The target was the propanediol utilization protein PduH from Eubacteriales.

Target sequence: MNASQIAMTKPTVHVLCSPDVPEKAFWQLLYGMEEEGIPCETWTKMEGDALSMAWEGAQASRLGVGVGMDGQDAVLHVSKFDFGQPLFRIPVRSAGQVRILGANAARLVKKLPLKPLEGR

Starting nanobody, numbered sequentially along the chain: QVQLQESGGGLVQTGGSLRLSCKASGRTFSDASVAWSRQAPGKQREFVASINWKDGSTYYSGSVKGRFTVSRDNAKETVYLQMNDLKPEDSAVYYCAAMVVERRGDEDKLKFYWGRGTQVTVSS

Computed backbone of the complex, before any changes:
């Protein structure tokens, strides 16, 4: 089953991005998530910061996992967490960490051990 | 549906050049951002280069900057990766991927398409 068929038939991680997200960071997130085989759906938002978008995505996702990205941060959130206490918050310009953040979003869904991530 | 096809891979000697192509079929594709990535055996897939759909801005990884050039020919619906001064470390399967924006009122949805890859092998 290819990634396109998986995306069409399964619930997804939700990724919300502001227009000022560096394109390289966006591709790194996707590579991390694709390596773990979990589909995502991505939207751009004109308003909100990484935290609020990650929380919104987590609430809307049937998988309960959301990622938000703005020009400063990338945030991984979970639907059961309090708004102000995301699972991870890292600088969006740290390409290696953003890739790991994407992998960890997928690993949360699969209930696998998370990869080490230096941010908060 | 959009299908991506990479071509132009092959065997080349150290110091040589290749030009890879990524062509979309099925639909007009000129408003897509395209990224090249590569994966060598036993290594993670790494970002190589990208070109933005809006303004044509390009970005490169440090390992290829100055040697590789990404470009777009909208009339041919094709994105190229010109690879010069190739090194054995550049040997990998090269993939293109496209991000297409779908307008949905106040927020846009992003669709992603992935190519199958083309092998580049750089010999000593």

Every structure and outcome here was predicted by computation, and none was measured in a laboratory.

Introducing M99K and K111Y, both in CDR3, was predicted to raise binding. The starting nanobody had no reliable placement on the target, but now K99 formed a salt bridge with target E23 and lay against F26 and W27 in the same helix. Lysine suits such a spot, since its hydrocarbon stem can cover aromatic rings while its tip meets an acid. Y111 made no lasting contact, so K99 was the likelier cause, though neither was tested alone. This candidate became the running best.

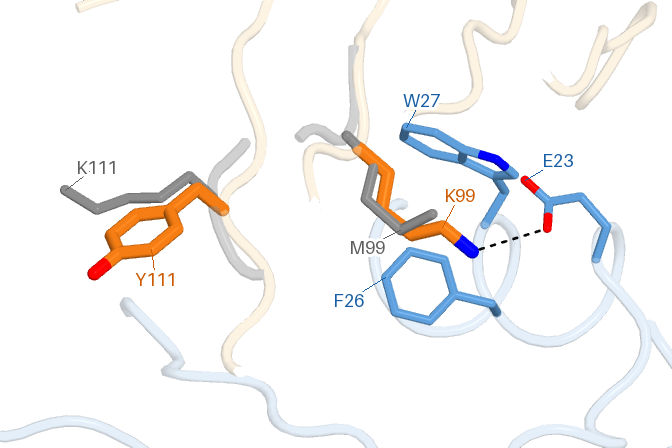
M99K and K111Y with target E23, F26 and W27, showing old side chains in gray, new ones in orange and target residues in blue. Each close-up shows one of several predicted models, with close polar atoms joined by dashes; the text follows the consensus of the predictions, so the two can differ.

Judged against the running best, E102D and F112I in CDR3 conferred much improved predicted binding. Position 112 had reached only target L30 as phenylalanine, but as isoleucine it also met F26 and W27. The compact, branched side chain may have fitted this hydrophobic patch better. Position 102 had no stable contact in either form, and binder F47 lost its contact with target Y31. Both substitutions were carried forward.

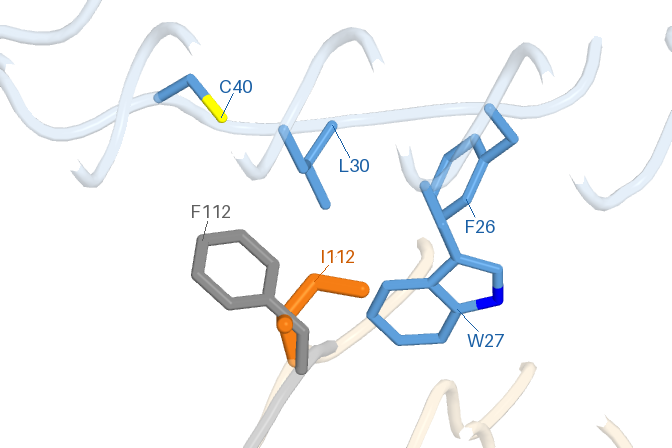
F112I with target F26, W27, L30 and C40.

Predicted binding after K99L and D108Y in CDR3 was far weaker, and the nanobody no longer had a dependable position. Leucine could not reproduce the salt bridge from K99 to target E23. D108 had made a backbone hydrogen bond with target T44, which a bulky tyrosine might have disturbed. Either could have been responsible, and the running best stood.

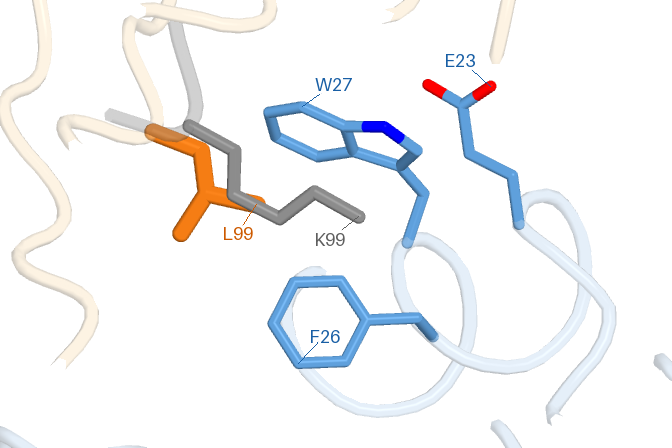
K99L with target E23, F26 and W27.

In comparison to the running best, the binder carrying K109F and L110R showed a large loss of predicted affinity, with no trustworthy pose. These CDR3 positions had run along a target strand. K109 had lain against E41 and W43, forming a salt bridge with E41, while L110 had touched F26, T42 and W43 and bonded to T42 backbone to backbone. The pair removed a matched charge and put a new one beside aromatic rings, plausibly a poor trade. It was discarded.

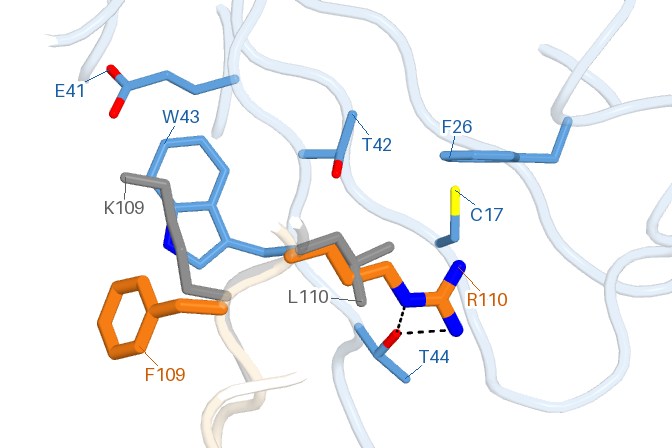
L110R and K109F with target C17, F26, E41, T42, W43 and T44.

For A35I in CDR1 and I112V in CDR3, the prediction was greatly weakened binding. I35 still touched target W27, and V112 still reached F26, W27 and L30. Elsewhere, binder F47 lost target K24 and W27, and binder Y59 lost target E23. The larger residue at 35 may have nudged the helix away, or valine may have filled its patch less fully. Neither substitution was kept.

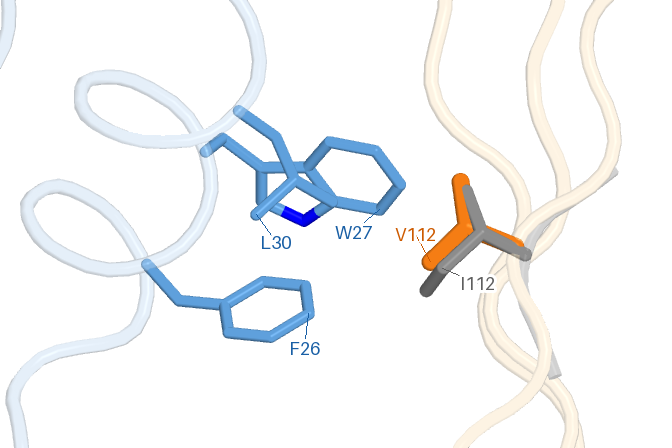
I112V with target F26, W27 and L30.

The variant with D106F and L110F in CDR3 was expected to bind the target much worse. D106 had made a backbone hydrogen bond with M46 in a target loop, whereas F106 held no stable contact. F110 kept the backbone bond to target T42 and contact with W43, but exchanged F26 for T44. The added rings may have altered how CDR3 lay along the strand, and the candidate was dropped.

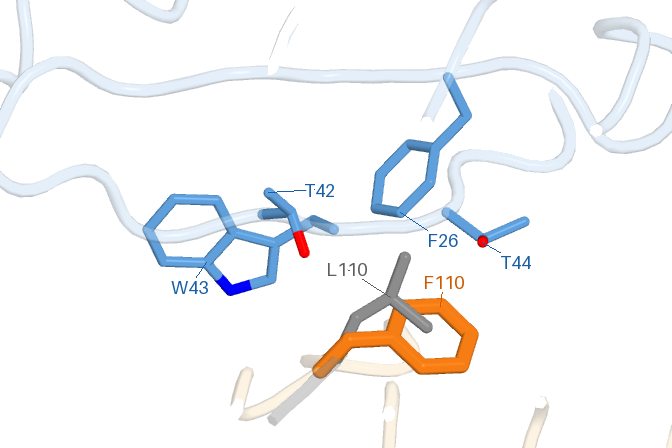
L110F with target F26, T42, W43 and T44.

Introducing S33I in CDR1 and K109N in CDR3 was predicted to lower binding sharply, leaving the nanobody's placement uncertain. S33 had only grazed target E23, and isoleucine offered that acid no polar partner. Asparagine lacked the charge that K109 had paired with target E41 and the long stem it had laid against W43. Both candidates that replaced K109 thus lost their pose, although each carried another substitution. The running best was retained.

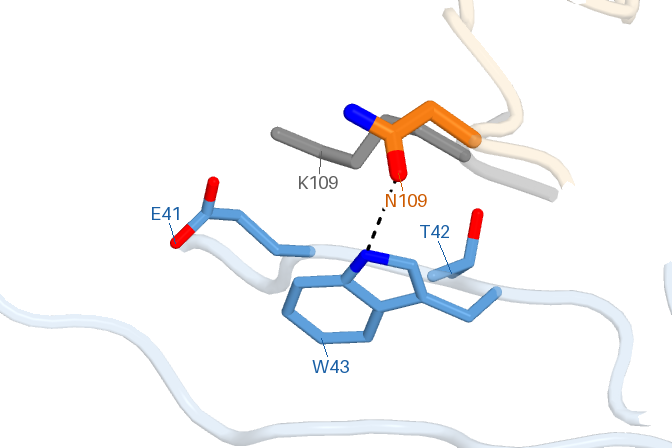
K109N with target E41, T42 and W43.

Judged against the running best, Y59R in CDR2 and A97V in CDR3 conferred greatly diminished predicted binding. Y59 had rested against target E23 and A97 against target W27, but the candidate gave no reliable complex. Arginine might seem a natural partner for an acid, yet any benefit went unseen, perhaps because valine crowded the tryptophan or the tyrosine was missed. The pair was set aside.

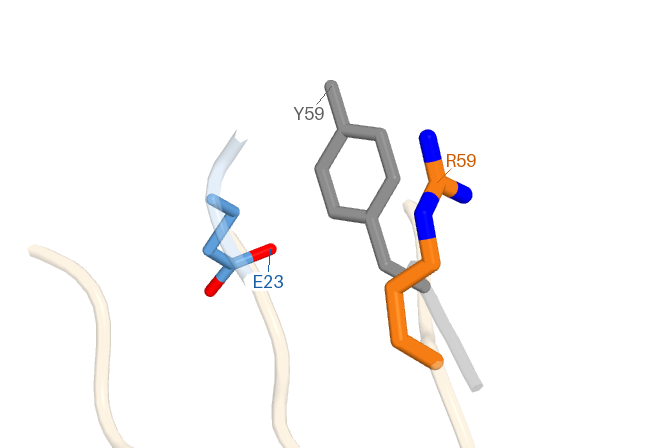
Y59R with target E23.

Modelled binding after D106N and I112Y in CDR3 was much weaker. Although asparagine resembles aspartate in shape, N106 lost the backbone bond to target M46. Y112 retained target W27 and L30 and hydrogen bonded to the backbone of C40, but gave up F26. Like the original phenylalanine, it missed part of the patch that isoleucine covered, suggesting that a ring fitted poorly here. Neither change was adopted.

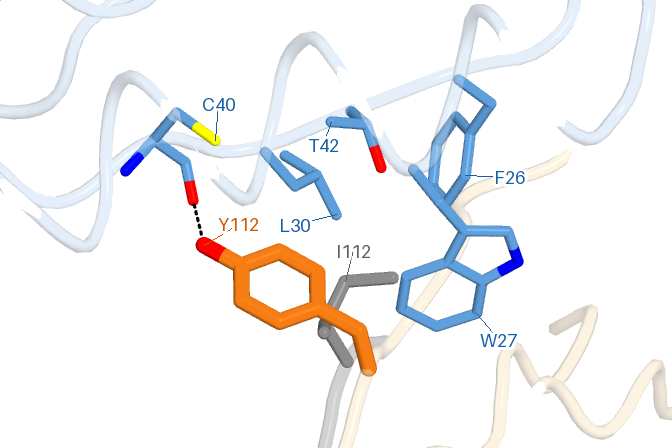
I112Y with target F26, W27, L30, C40 and T42.

In comparison to the running best, the binder carrying S33T in CDR1 showed a gain in predicted affinity. Serine had only brushed target E23, whereas threonine settled against it. The added methyl group probably filled a small gap while preserving a hydroxyl suited to polar surroundings. Because this substitution came alone, the gain could be assigned to it, and it joined the running best.

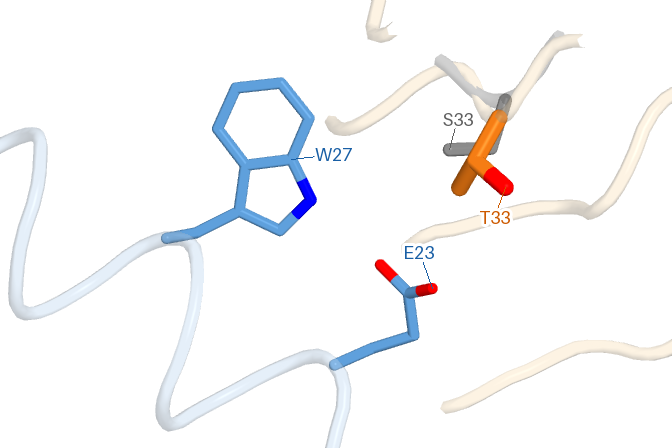
S33T with target E23 and W27.

For T33K in CDR1 and Y59L in CDR2, the prediction was weakened binding. K33 kept the contact with target E23 and added a salt bridge. Y59 had no stable contact in the current running best, and L59 only skimmed target E23 and K24. Binder R45 gained a hydrogen bond involving backbone with target E35, but binder W114 lost target W27. The new polar contacts apparently did not make up for lost aromatic packing or the missing tyrosine, and the candidate was not kept.

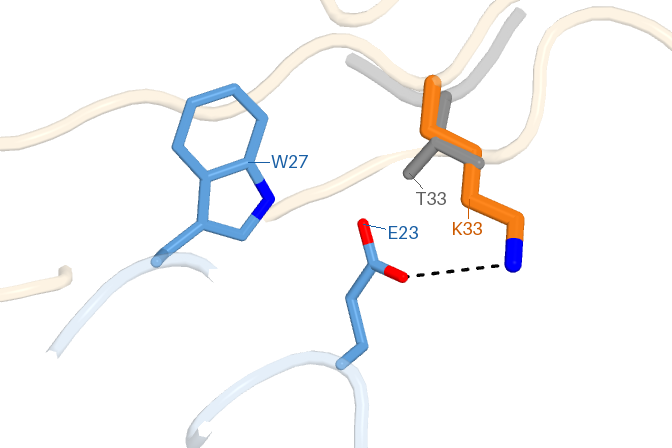
T33K with target E23 and W27.

The variant with T33R in CDR1 and L110N in CDR3 was expected to bind the target about as well as the running best. R33 formed a salt bridge with target E23, and binder S50 gained a hydrogen bond to that acid, while binder K99 lost its bridge there. N110 kept the backbone bond to target T42 and exchanged packing on F26 and W43 for hydrogen bonds to T42 and T44, whose threonines suit a small amide. Binder I112 and W114 lost target W27. Gains and losses may have cancelled, and the running best stayed.

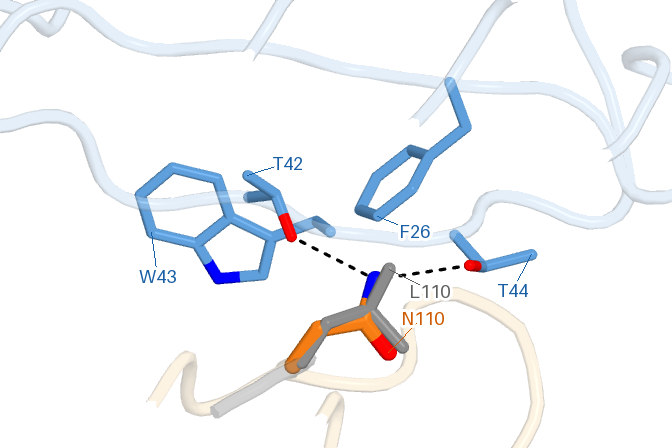
L110N with target F26, T42, W43 and T44.

Introducing Y59K in CDR2 was predicted to lower binding. Unlike the tyrosine, K59 lay against target E23, though without a salt bridge. Binder S50 gained a hydrogen bond to E23, but K99 lost its bridge, and I112 and W114 lost target W27. The same shifts had accompanied the previous, neutral candidate, so they did not fully explain the decline. Y59 was kept, and may have helped shape the binding surface even without a stable contact.

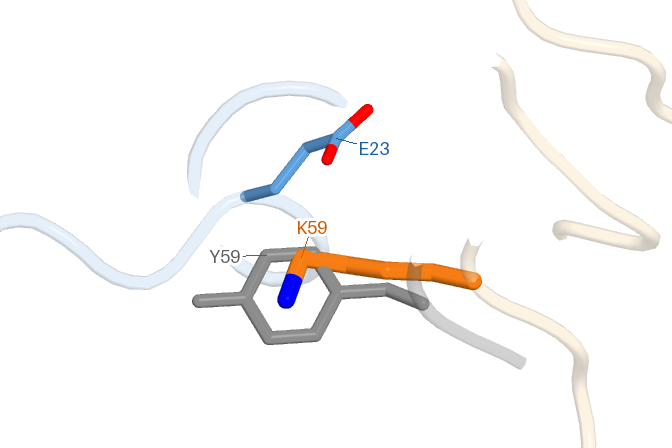
Y59K with target E23.

Judged against the running best, A97L and L110I in CDR3 conferred much poorer predicted binding. L97 still touched target W27, but binder W114 lost that residue and binder F47 lost target K24. I110 kept the backbone bond to target T42 and contact with W43, while missing F26. A larger residue at 97 may have held the helix away from neighboring binder residues, though its effect was not isolated. The pair was discarded.

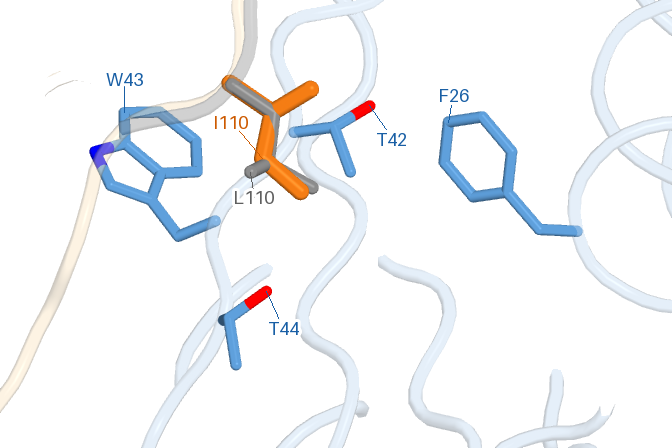
L110I with target F26, T42, W43 and T44.

Computed binding after G105M and L110Y in CDR3 was far weaker. G105 had lightly touched target M46, whereas M105 made no lasting contact, and neighboring D106 lost its backbone bond to M46. Glycine may have allowed a bend that this bond required. Y110 kept the backbone bond to target T42 and hydrogen bonded to T44, but left F26 and W43. Asparagine had made a similar trade without a net loss, so ring bulk or the change at 105 was the likelier problem. The running best stood.

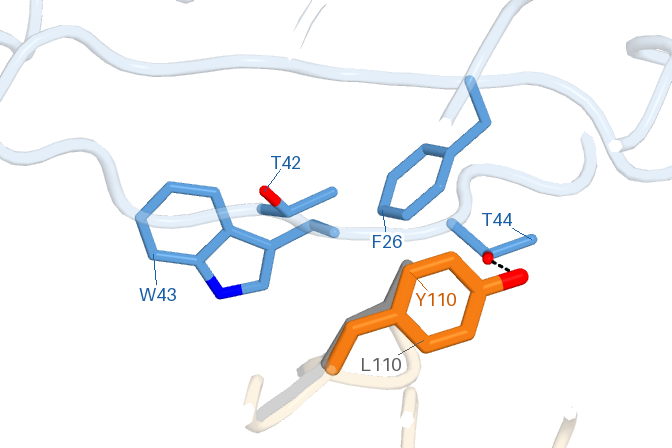
L110Y with target F26, T42, W43 and T44.

In comparison to the running best, the binder carrying A97I and D108S in CDR3 showed a large loss of predicted affinity. S108 preserved the backbone bond to target T44. I97 touched target Y31 as well as W27, and binder R45 gained a salt bridge with target E34. However, binder F47 lost target K24, and I112 and W114 lost W27. This again suggested crowding at 97, although D108S may have contributed. Neither was carried forward.

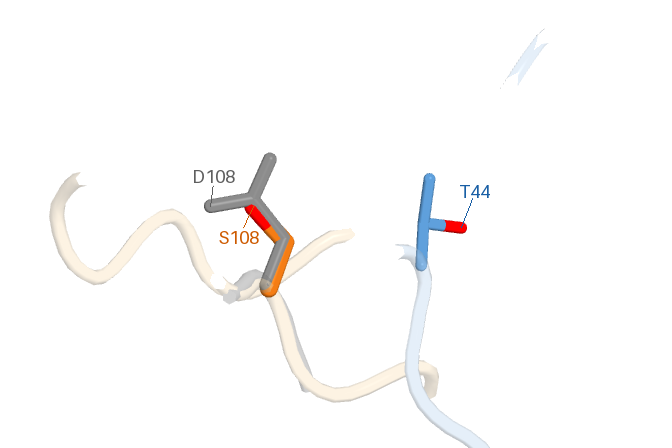
D108S with target T44.

The best design overall carried S33T, M99K, E102D, K111Y and F112I. It was predicted to bind far better than the starting nanobody, with a confidently modelled interface.

Final sequence: QVQLQESGGGLVQTGGSLRLSCKASGRTFSDATVAWSRQAPGKQREFVASINWKDGSTYYSGSVKGRFTVSRDNAKETVYLQMNDLKPEDSAVYYCAAKVVDRRGDEDKLYIYWGRGTQVTVSS

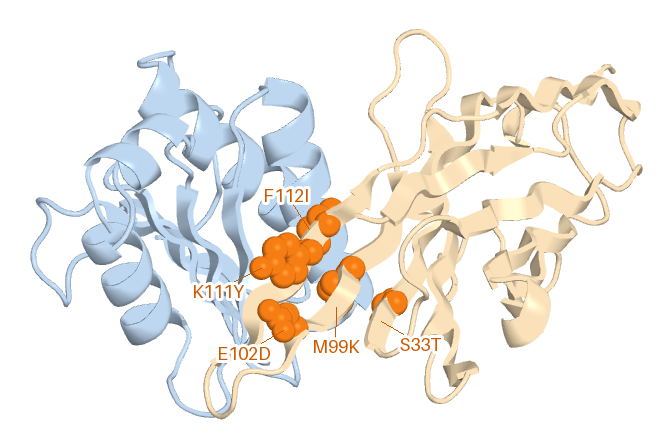
The whole final complex, with the target in pale blue, the binder in pale orange and side chains that differ from the start as orange spheres.

The predictions favored a binder that covered the target helix bearing F26, W27, L30 and Y31 with closely fitted side chains. Isoleucine at binder position 112 and framework residues F47 and W114 supplied much of that cover, with small alanines at 35 and 97 beside target W27. At target E23, the preferred partners were lysine at 99, which also covered the nearby rings, and threonine at 33.

Along the target strand and adjoining loop, the predictions favored backbone bonds from binder D106, D108 and L110 to target M46, T44 and T42, with K109 pairing with target E41. Leucine at 110 linked strand and helix, though asparagine was tolerated alongside T33R.

Candidates fared worse when they enlarged 35 or 97, placed rings at 110 or 112, or replaced Y59, K99, G105, D106, D108 or K109. Of these, only the cost of changing Y59 was shown by a lone substitution, so the rest remained inferences from pairs. Extra salt bridges brought no predicted gain when packing around target W27 was lost.